Biochemist: The target is an anti-sigma factor antagonist from Streptomyces, with this sequence: MAVAGGIDYDTCDTLQQTLEITDPSLPRVVVDMRQVTFMDSSGINVLLAAYRAHRGAGGWLRLAGTTGAALRALQIVGLDTVIDCHETVDQALRA

The starting minibinder is: SPPFDPDDEADRERVRAAGLRVRREGAEIIARFSSRAGLSPEERAEAFAVFRETMRQLGRLAFRRGYVLVIDLN

Folding the sequences together gives this model.
């Protein structure tokens, strides 16, 4: 009885991996969080590191559409007061 | 390999098999990665490698043109 050797992605893991490979000296980034339904401490740490790196390079990283358990996780650690969080992608683009 | 062009339908189609949908709307590049069920670990790693390389090239394009990169996870 062996697991088939595959583990399905979830959106939090995909977010972490995407942010880890995005060059922090590169551009203005909006992360559309509408499909991110869960956020653990690993994801929060990667998100904070990405925010700091983009800001330090003269760009920015903003969030859009964070809701539910993901929003509550950000609020618990206070990260929603550090990273610009907007209701929609359009609002994040115009900030 | 040749640089990914988000305005080229053939390039967009090439990465779609890996679960990556890319489009450009004016000054925005929207990249959506959808996980695929039923993939072996090897297939999943290959899809992610395509994703990584494409996102690197989109980031460089966005920097060069001043575009905003929008990451959409589903």
């Amino acid at each position: 009885m062996a697991v088939a050797g595959g583990i399905d992605y979830d959106t939090c893991d995909t977010l972490q991996q995407t942010l880890e490979i995005t060059d922090p000296s590169l551009p203005r980034v909006v992360v559309d969080m509408r499909q991110v339904t869960f956020m653990d401490s690993s994801g929060i740490n990667v998100l904070l590191a990405a925010y700091r790196a983009h800001r330090g390079a003269g760009g920015w990283l903003r969030l859009a559409g964070t809701t539910g358990a993901a929003l509550r996780a950000l609020q618990i650690v206070g990260l929603d007061t550090v990273i610009d969080c907007h209701e929609t992608v359009d609002q994040a683009l115009r900030a | 390999s040749p640089p990914f062009d988000p305005d080229d339908e053939a390039d967009r189609e090439r990465v779609r098999a890996a679960g990556l949908r890319v489009r450009r709307e004016g000054a925005e590049i929207i990249a959506r990665f959808s996980s695929r069920a039923g993939l072996s670990p090897e297939e999943r790693a290959e899809a992610f490698a395509v994703f990584r390389e494409t996102m690197r090239q989109l980031g460089r394009l966005a920097f060069r043109r001043g575009y905003v990169l929008v990451i959409d996870l589903n």

Structural biologist: All the structures and binding outcomes here are computational predictions, and none comes from an assay.

Biochemist: The first step is R52->I, in the binder's second helix. Would you keep it or drop it?

Structural biologist: Drop it; predicted binding suffers. Binder R52 rests against target I21, and the variant has no reliable placement on the target. Arginine's long, flexible chain may reach a surface that the shorter, branched isoleucine cannot.

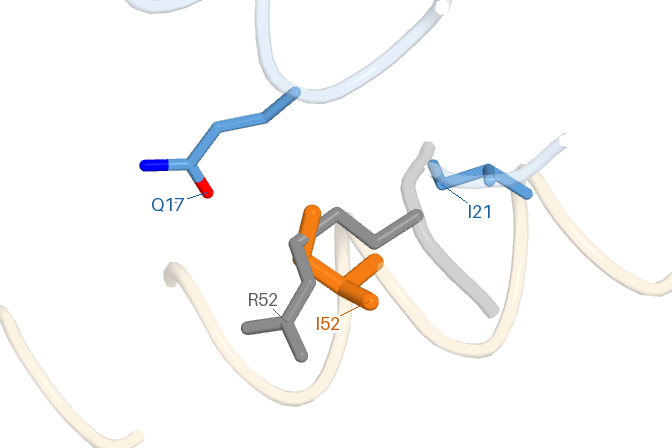
R52->I near target Q17 and I21, with the old side chain gray, the new one orange and target residues blue. In every panel, a dashed line is a polar contact in that particular model; some don't hold up in repeat predictions, and the text doesn't count them.

Biochemist: Is F33->V/L73->M, in the binder's second and third strands, a favourable change?

Structural biologist: No, it is predicted to be strongly unfavourable. Binder F33 lies against target T14, while binder L73 meets target T14, L15 and V36. With both replaced, the binding arrangement becomes uncertain. Losing a ring and adding a more flexible chain could loosen this patch, but I can't separate their effects.

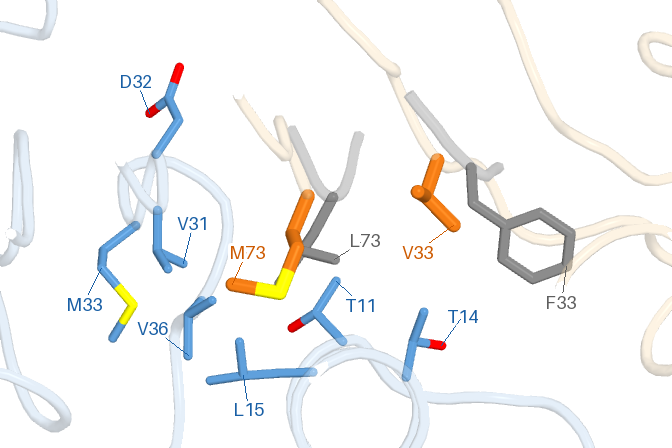
F33->V/L73->M, laid onto the earlier design's pose, near target T11, T14, L15 and V36.

Biochemist: If V68->S were made in the binder's third strand, would binding suffer?

Structural biologist: Yes, it is expected to suffer. Binder V68 nestles among target R28, W60 and L93. The serine variant gives no dependable complex, and I infer that a small hydroxyl group is a poor substitute for valine against these largely nonpolar surfaces.

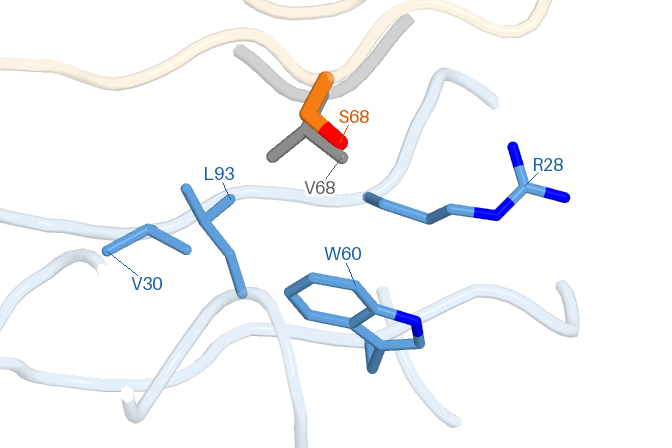
V68->S, overlaid on the earlier design's pose, with target R28, V30, W60 and L93.

Biochemist: Would you keep I71->V, further along that strand?

Structural biologist: I'd drop it, as modelled binding weakens. Binder I71 makes backbone hydrogen bonds with target V30 and D32, and its side chain meets target T18 and V29. Valine is one carbon smaller and may underfill that space, though the variant's position is too uncertain to show it.

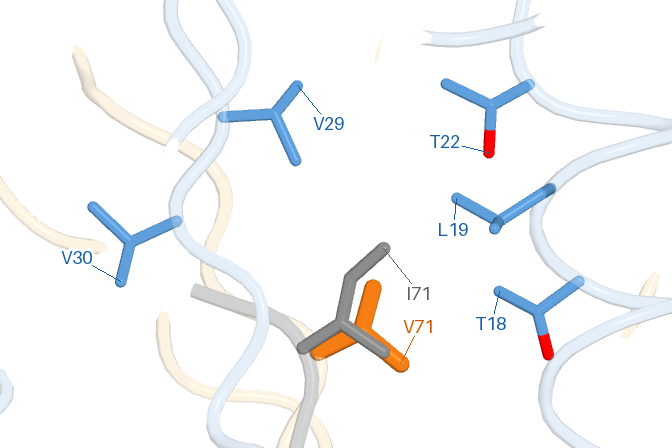
I71->V, placed on the earlier design's pose, among target T18, L19, T22 and V29.

Biochemist: Is L69->Y, on the same strand, favourable for binding?

Structural biologist: No, the prediction is much worse. Binder L69 pairs its backbone with those of target R28 and V30, joining the two proteins' strands. No convincing complex emerges with tyrosine. Its bulky ring might keep the backbones from approaching closely enough to pair.

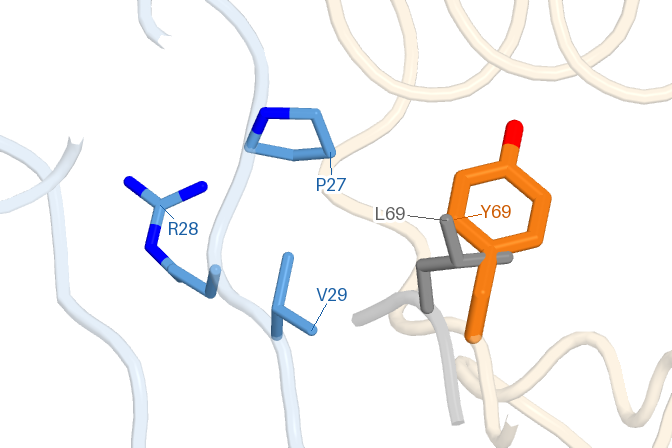
L69->Y, laid onto the earlier design's pose, beside target P27, R28 and V29.

Biochemist: Would binding suffer with V68->P?

Structural biologist: Yes, predicted binding suffers badly. The valine that meets target R28, W60 and L93 is gone, and the binder cannot be placed with confidence. Proline restricts the backbone and lacks an amide hydrogen, so it probably distorts the pairing strand as well.

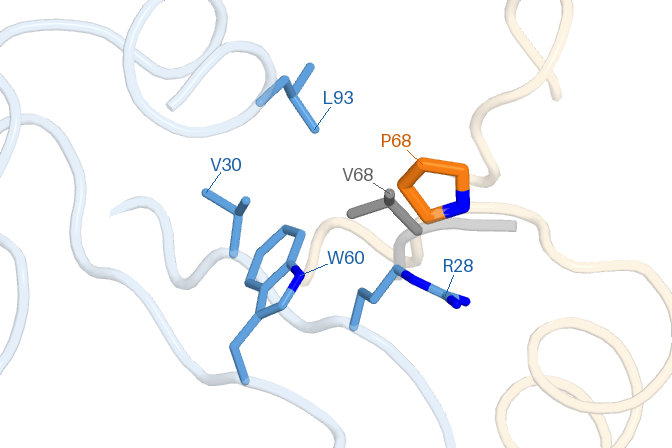
V68->P, overlaid on the earlier design's pose, near target R28, W60 and L93.

Biochemist: Keep or drop I71->M?

Structural biologist: Drop it; computed binding falls. Isoleucine's fit against target T18 and V29 gives way to an uncertain pose. Valine and methionine are both hydrophobic and both lose ground here, which suggests that this site is sensitive to size and shape.

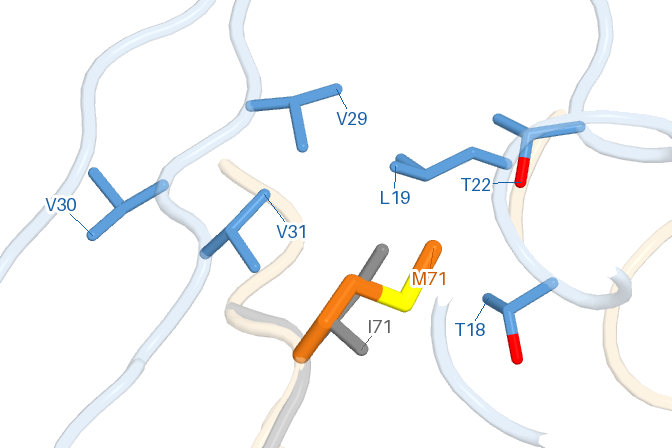
I71->M among target T18, L19, T22 and V29.

Biochemist: Could you say whether S35->D, in a binder loop, is favourable?

Structural biologist: It is neutral in the prediction. The serine only grazes target Y9, whereas aspartate sits against target I7. Meanwhile binder F33 loses its contact with target T14. The gain and loss may cancel, and the starting design remains the current lead.

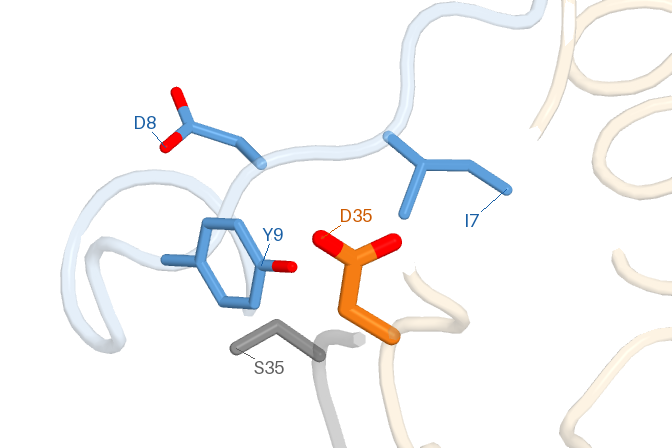
S35->D beside target I7, D8 and Y9.

Biochemist: If V68->E/L73->Y were made, would binding suffer?

Structural biologist: Yes, a large loss is predicted, with no trustworthy pose. Glutamate brings a charge to the position facing target W60 and L93, and tyrosine adds bulk where leucine meets target T14, L15 and V36. Either could be responsible, and any attraction between the glutamate and target R28 seems insufficient to compensate.

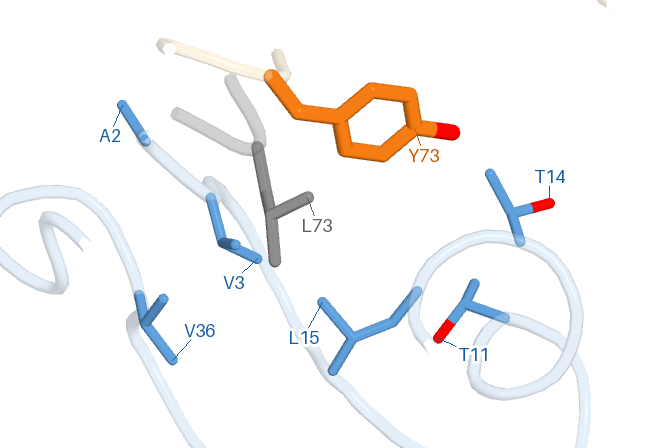
L73->Y with target T11, T14, L15 and V36.

Biochemist: Would you keep E28->V, in the binder's second strand?

Structural biologist: Keep it; predicted binding improves greatly, and this becomes the current lead. Both side chains lie against target L93, but valine offers that leucine a nonpolar partner and also suits a strand. That is a plausible cause, although the binder shifts on the target too, so the benefit may extend beyond one contact.

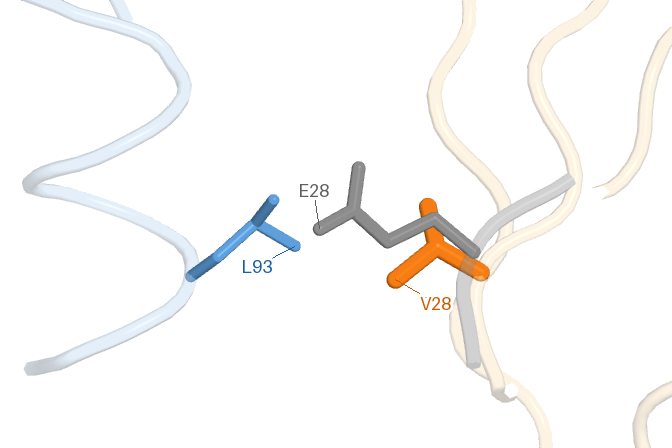
E28->V next to target L93.

Biochemist: On that lead, is D72->T in the third strand favourable?

Structural biologist: Yes, it is modelled as favourable and carried forward. Binder D72 puts a negative charge close to another on target D32. Threonine settles against that aspartate without the charge, which likely relieves repulsion. The gain comes even though binder N74 loses contact with target Q35.

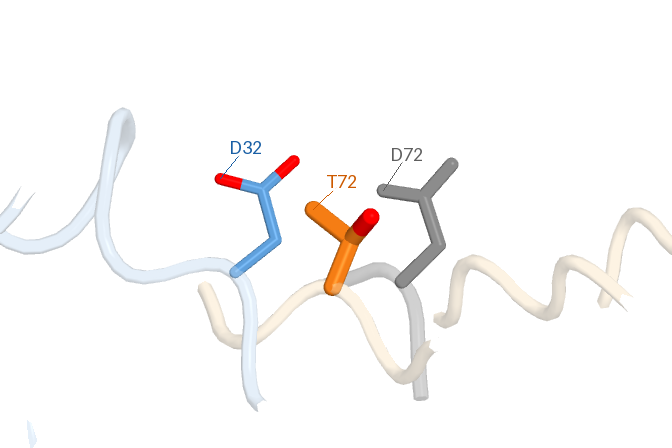
D72->T next to target D32.

Biochemist: Would F51->R, in the binder's second helix, make binding suffer?

Structural biologist: No, predicted binding improves, so it joins the current lead. The phenylalanine rests on target T18, while arginine only brushes target Q17 and I21. The pose shifts: binder F33 gains target T18, binder I71 gains target T22, binder F48 trades target Q17 for I21, and binder F63 leaves target S25. Arginine's own contacts don't explain the improvement, which may come from this resettling.

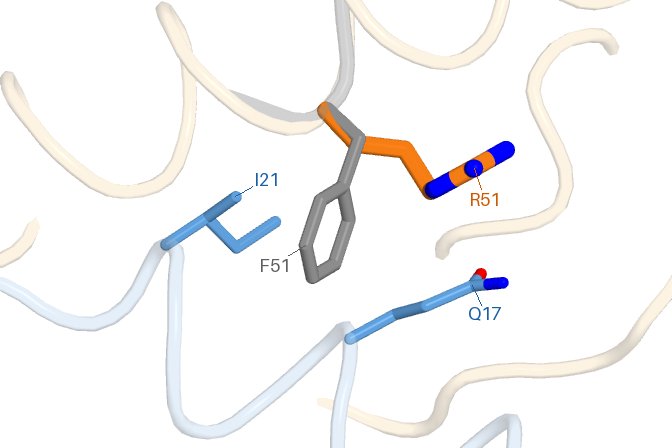
F51->R near target Q17 and I21, with the old binder laid onto the new pose.

Biochemist: Would you keep or drop R36->L/L69->V?

Structural biologist: Keep both; computed binding improves, making this the current lead. Binder position 36 is in a loop, with no lasting target contact before or after. Binder V69 preserves leucine's contact with target L26 and its backbone bonds to target R28 and V30. Elsewhere, binder F48 returns from target I21 to Q17, binder M55 leaves target I21, and binder I71 leaves target T22. These contacts offer no clear explanation. Valine's preference for strands might help, but neither mutation is tested alone.

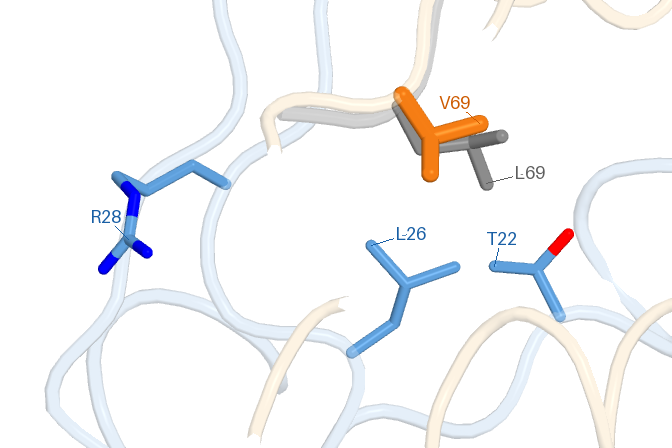
L69->V with target T22, L26 and R28.

Biochemist: Is S35->D/F48->L a favourable change?

Structural biologist: It is predicted to be neither favourable nor harmful, so the current lead stands. Binder S35 now hydrogen-bonds to target D10, and aspartate replaces that bond with neighbouring negative charges. In the second helix, binder F48 lies against target Q17, while leucine only skims target Q17 and I21. Both changes look costly, so the contacts don't account for the tolerance.

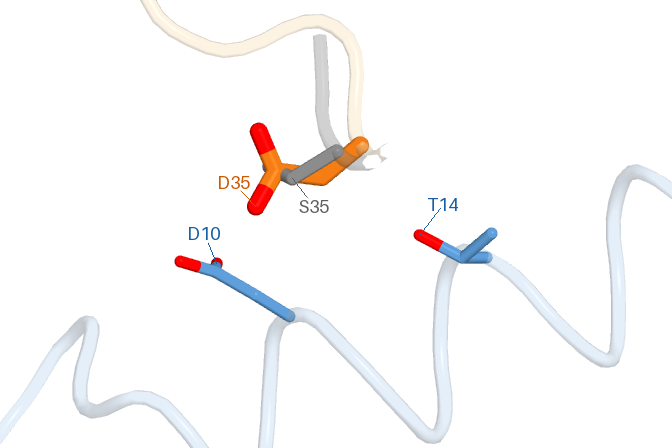
S35->D near target D10 and T14.

Biochemist: If R51->F/I71->V were made, would binding suffer?

Structural biologist: Yes, modelled binding suffers, and neither is kept. The restored phenylalanine leans on target I21, where arginine only grazes target T14 and I21, and binder F48 also gains target I21. Binder V71 retains the backbone bonds but loses isoleucine's contacts with target T18 and V29. This agrees with the single steps favouring arginine and isoleucine, though each mutation's share is unknown.

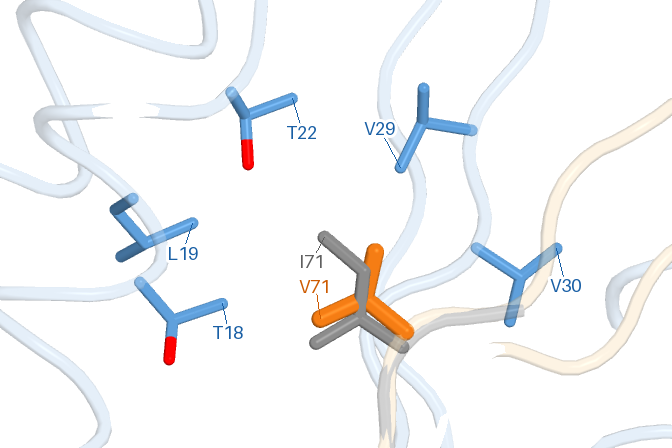
I71->V among target T18, T22, V29 and V30.

Biochemist: Would you keep Y67->W, in the loop before the binder's third strand?

Structural biologist: Either way; predicted binding hardly shifts, and the current lead retains tyrosine. That ring makes glancing contact with target R28, and tryptophan does little more with target P27 and R28. Binder S35 gains packing against target D10. Presumably the larger ring buries too little surface to matter.

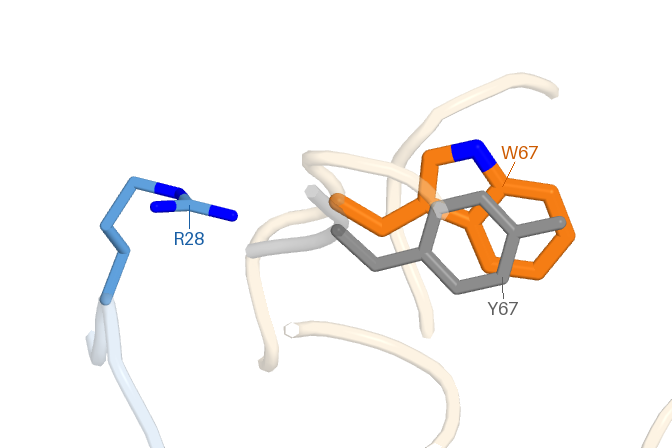
Y67->W beside target R28.

Biochemist: Is V70->L, within the third strand, favourable?

Structural biologist: It is computed to be neutral, so valine stays. Binder V70 meets target V89, and leucine reaches target V30 as well. Binder A62 also gains contact with target P27 and a backbone hydrogen bond to target R28. Extra contacts evidently need not mean stronger predicted binding.

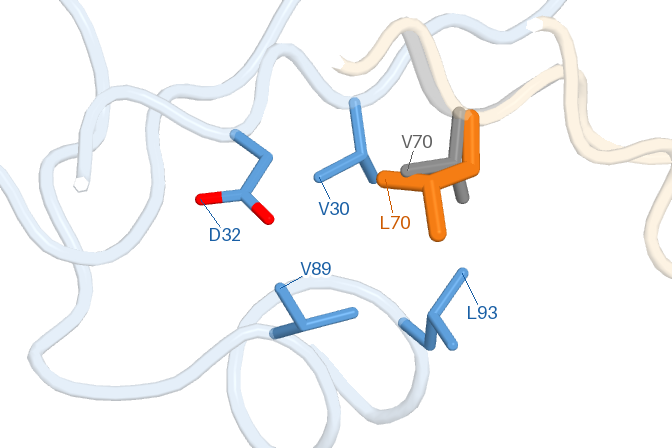
V70->L with target V30, D32, V89 and L93.

Biochemist: Which design ranks best overall?

Structural biologist: The one carrying E28->V/R36->L/F51->R/L69->V/D72->T. It is predicted to bind far better than the start, with a confidently modelled interface. Its sequence is: SPPFDPDDEADRERVRAAGLRVRREGAVIIARFSSLAGLSPEERAEAFAVRRETMRQLGRLAFRRGYVVVITLN

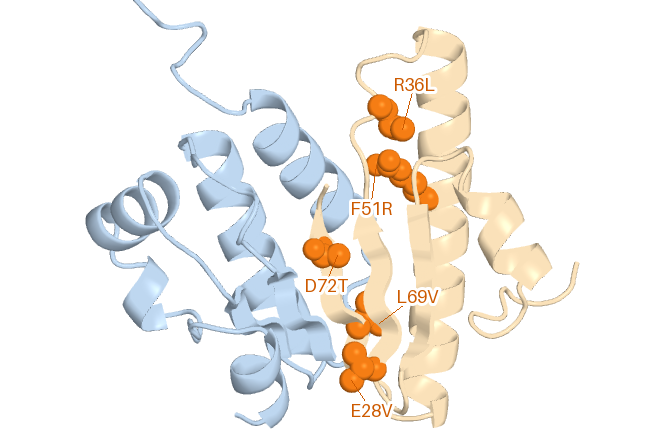
The whole final complex, with the target pale blue, the binder pale orange and side chains that differ from the start as orange spheres.

Biochemist: What does this target want from a binder?

Structural biologist: The predictions favour a strand that pairs with the target's own, through backbone bonds from binder V69 and I71 to target R28, V30 and D32. Along it, they favour closely fitting hydrophobic side chains: binder V68 against target R28, W60 and L93, and binder I71 against target T18 and V29. Binder L73 covers target T11, T14 and L15, though its replacements appear only in pairs. Valine or leucine serves at binder positions 69 and 70.

They also favour nonpolar valine at binder position 28, facing target L93, and uncharged threonine at binder position 72, which hydrogen-bonds to target D32 in the final model. Binder F33, F48 and R52 meet the target helix at T18, Q17 and I21 respectively, and arginine outranks phenylalanine at binder position 51 despite little direct contact.

On the binder, the predictions argue against acidic residues at 28 and 72, serine or proline at 68, tyrosine at 69, valine or methionine at 71, and isoleucine at 52.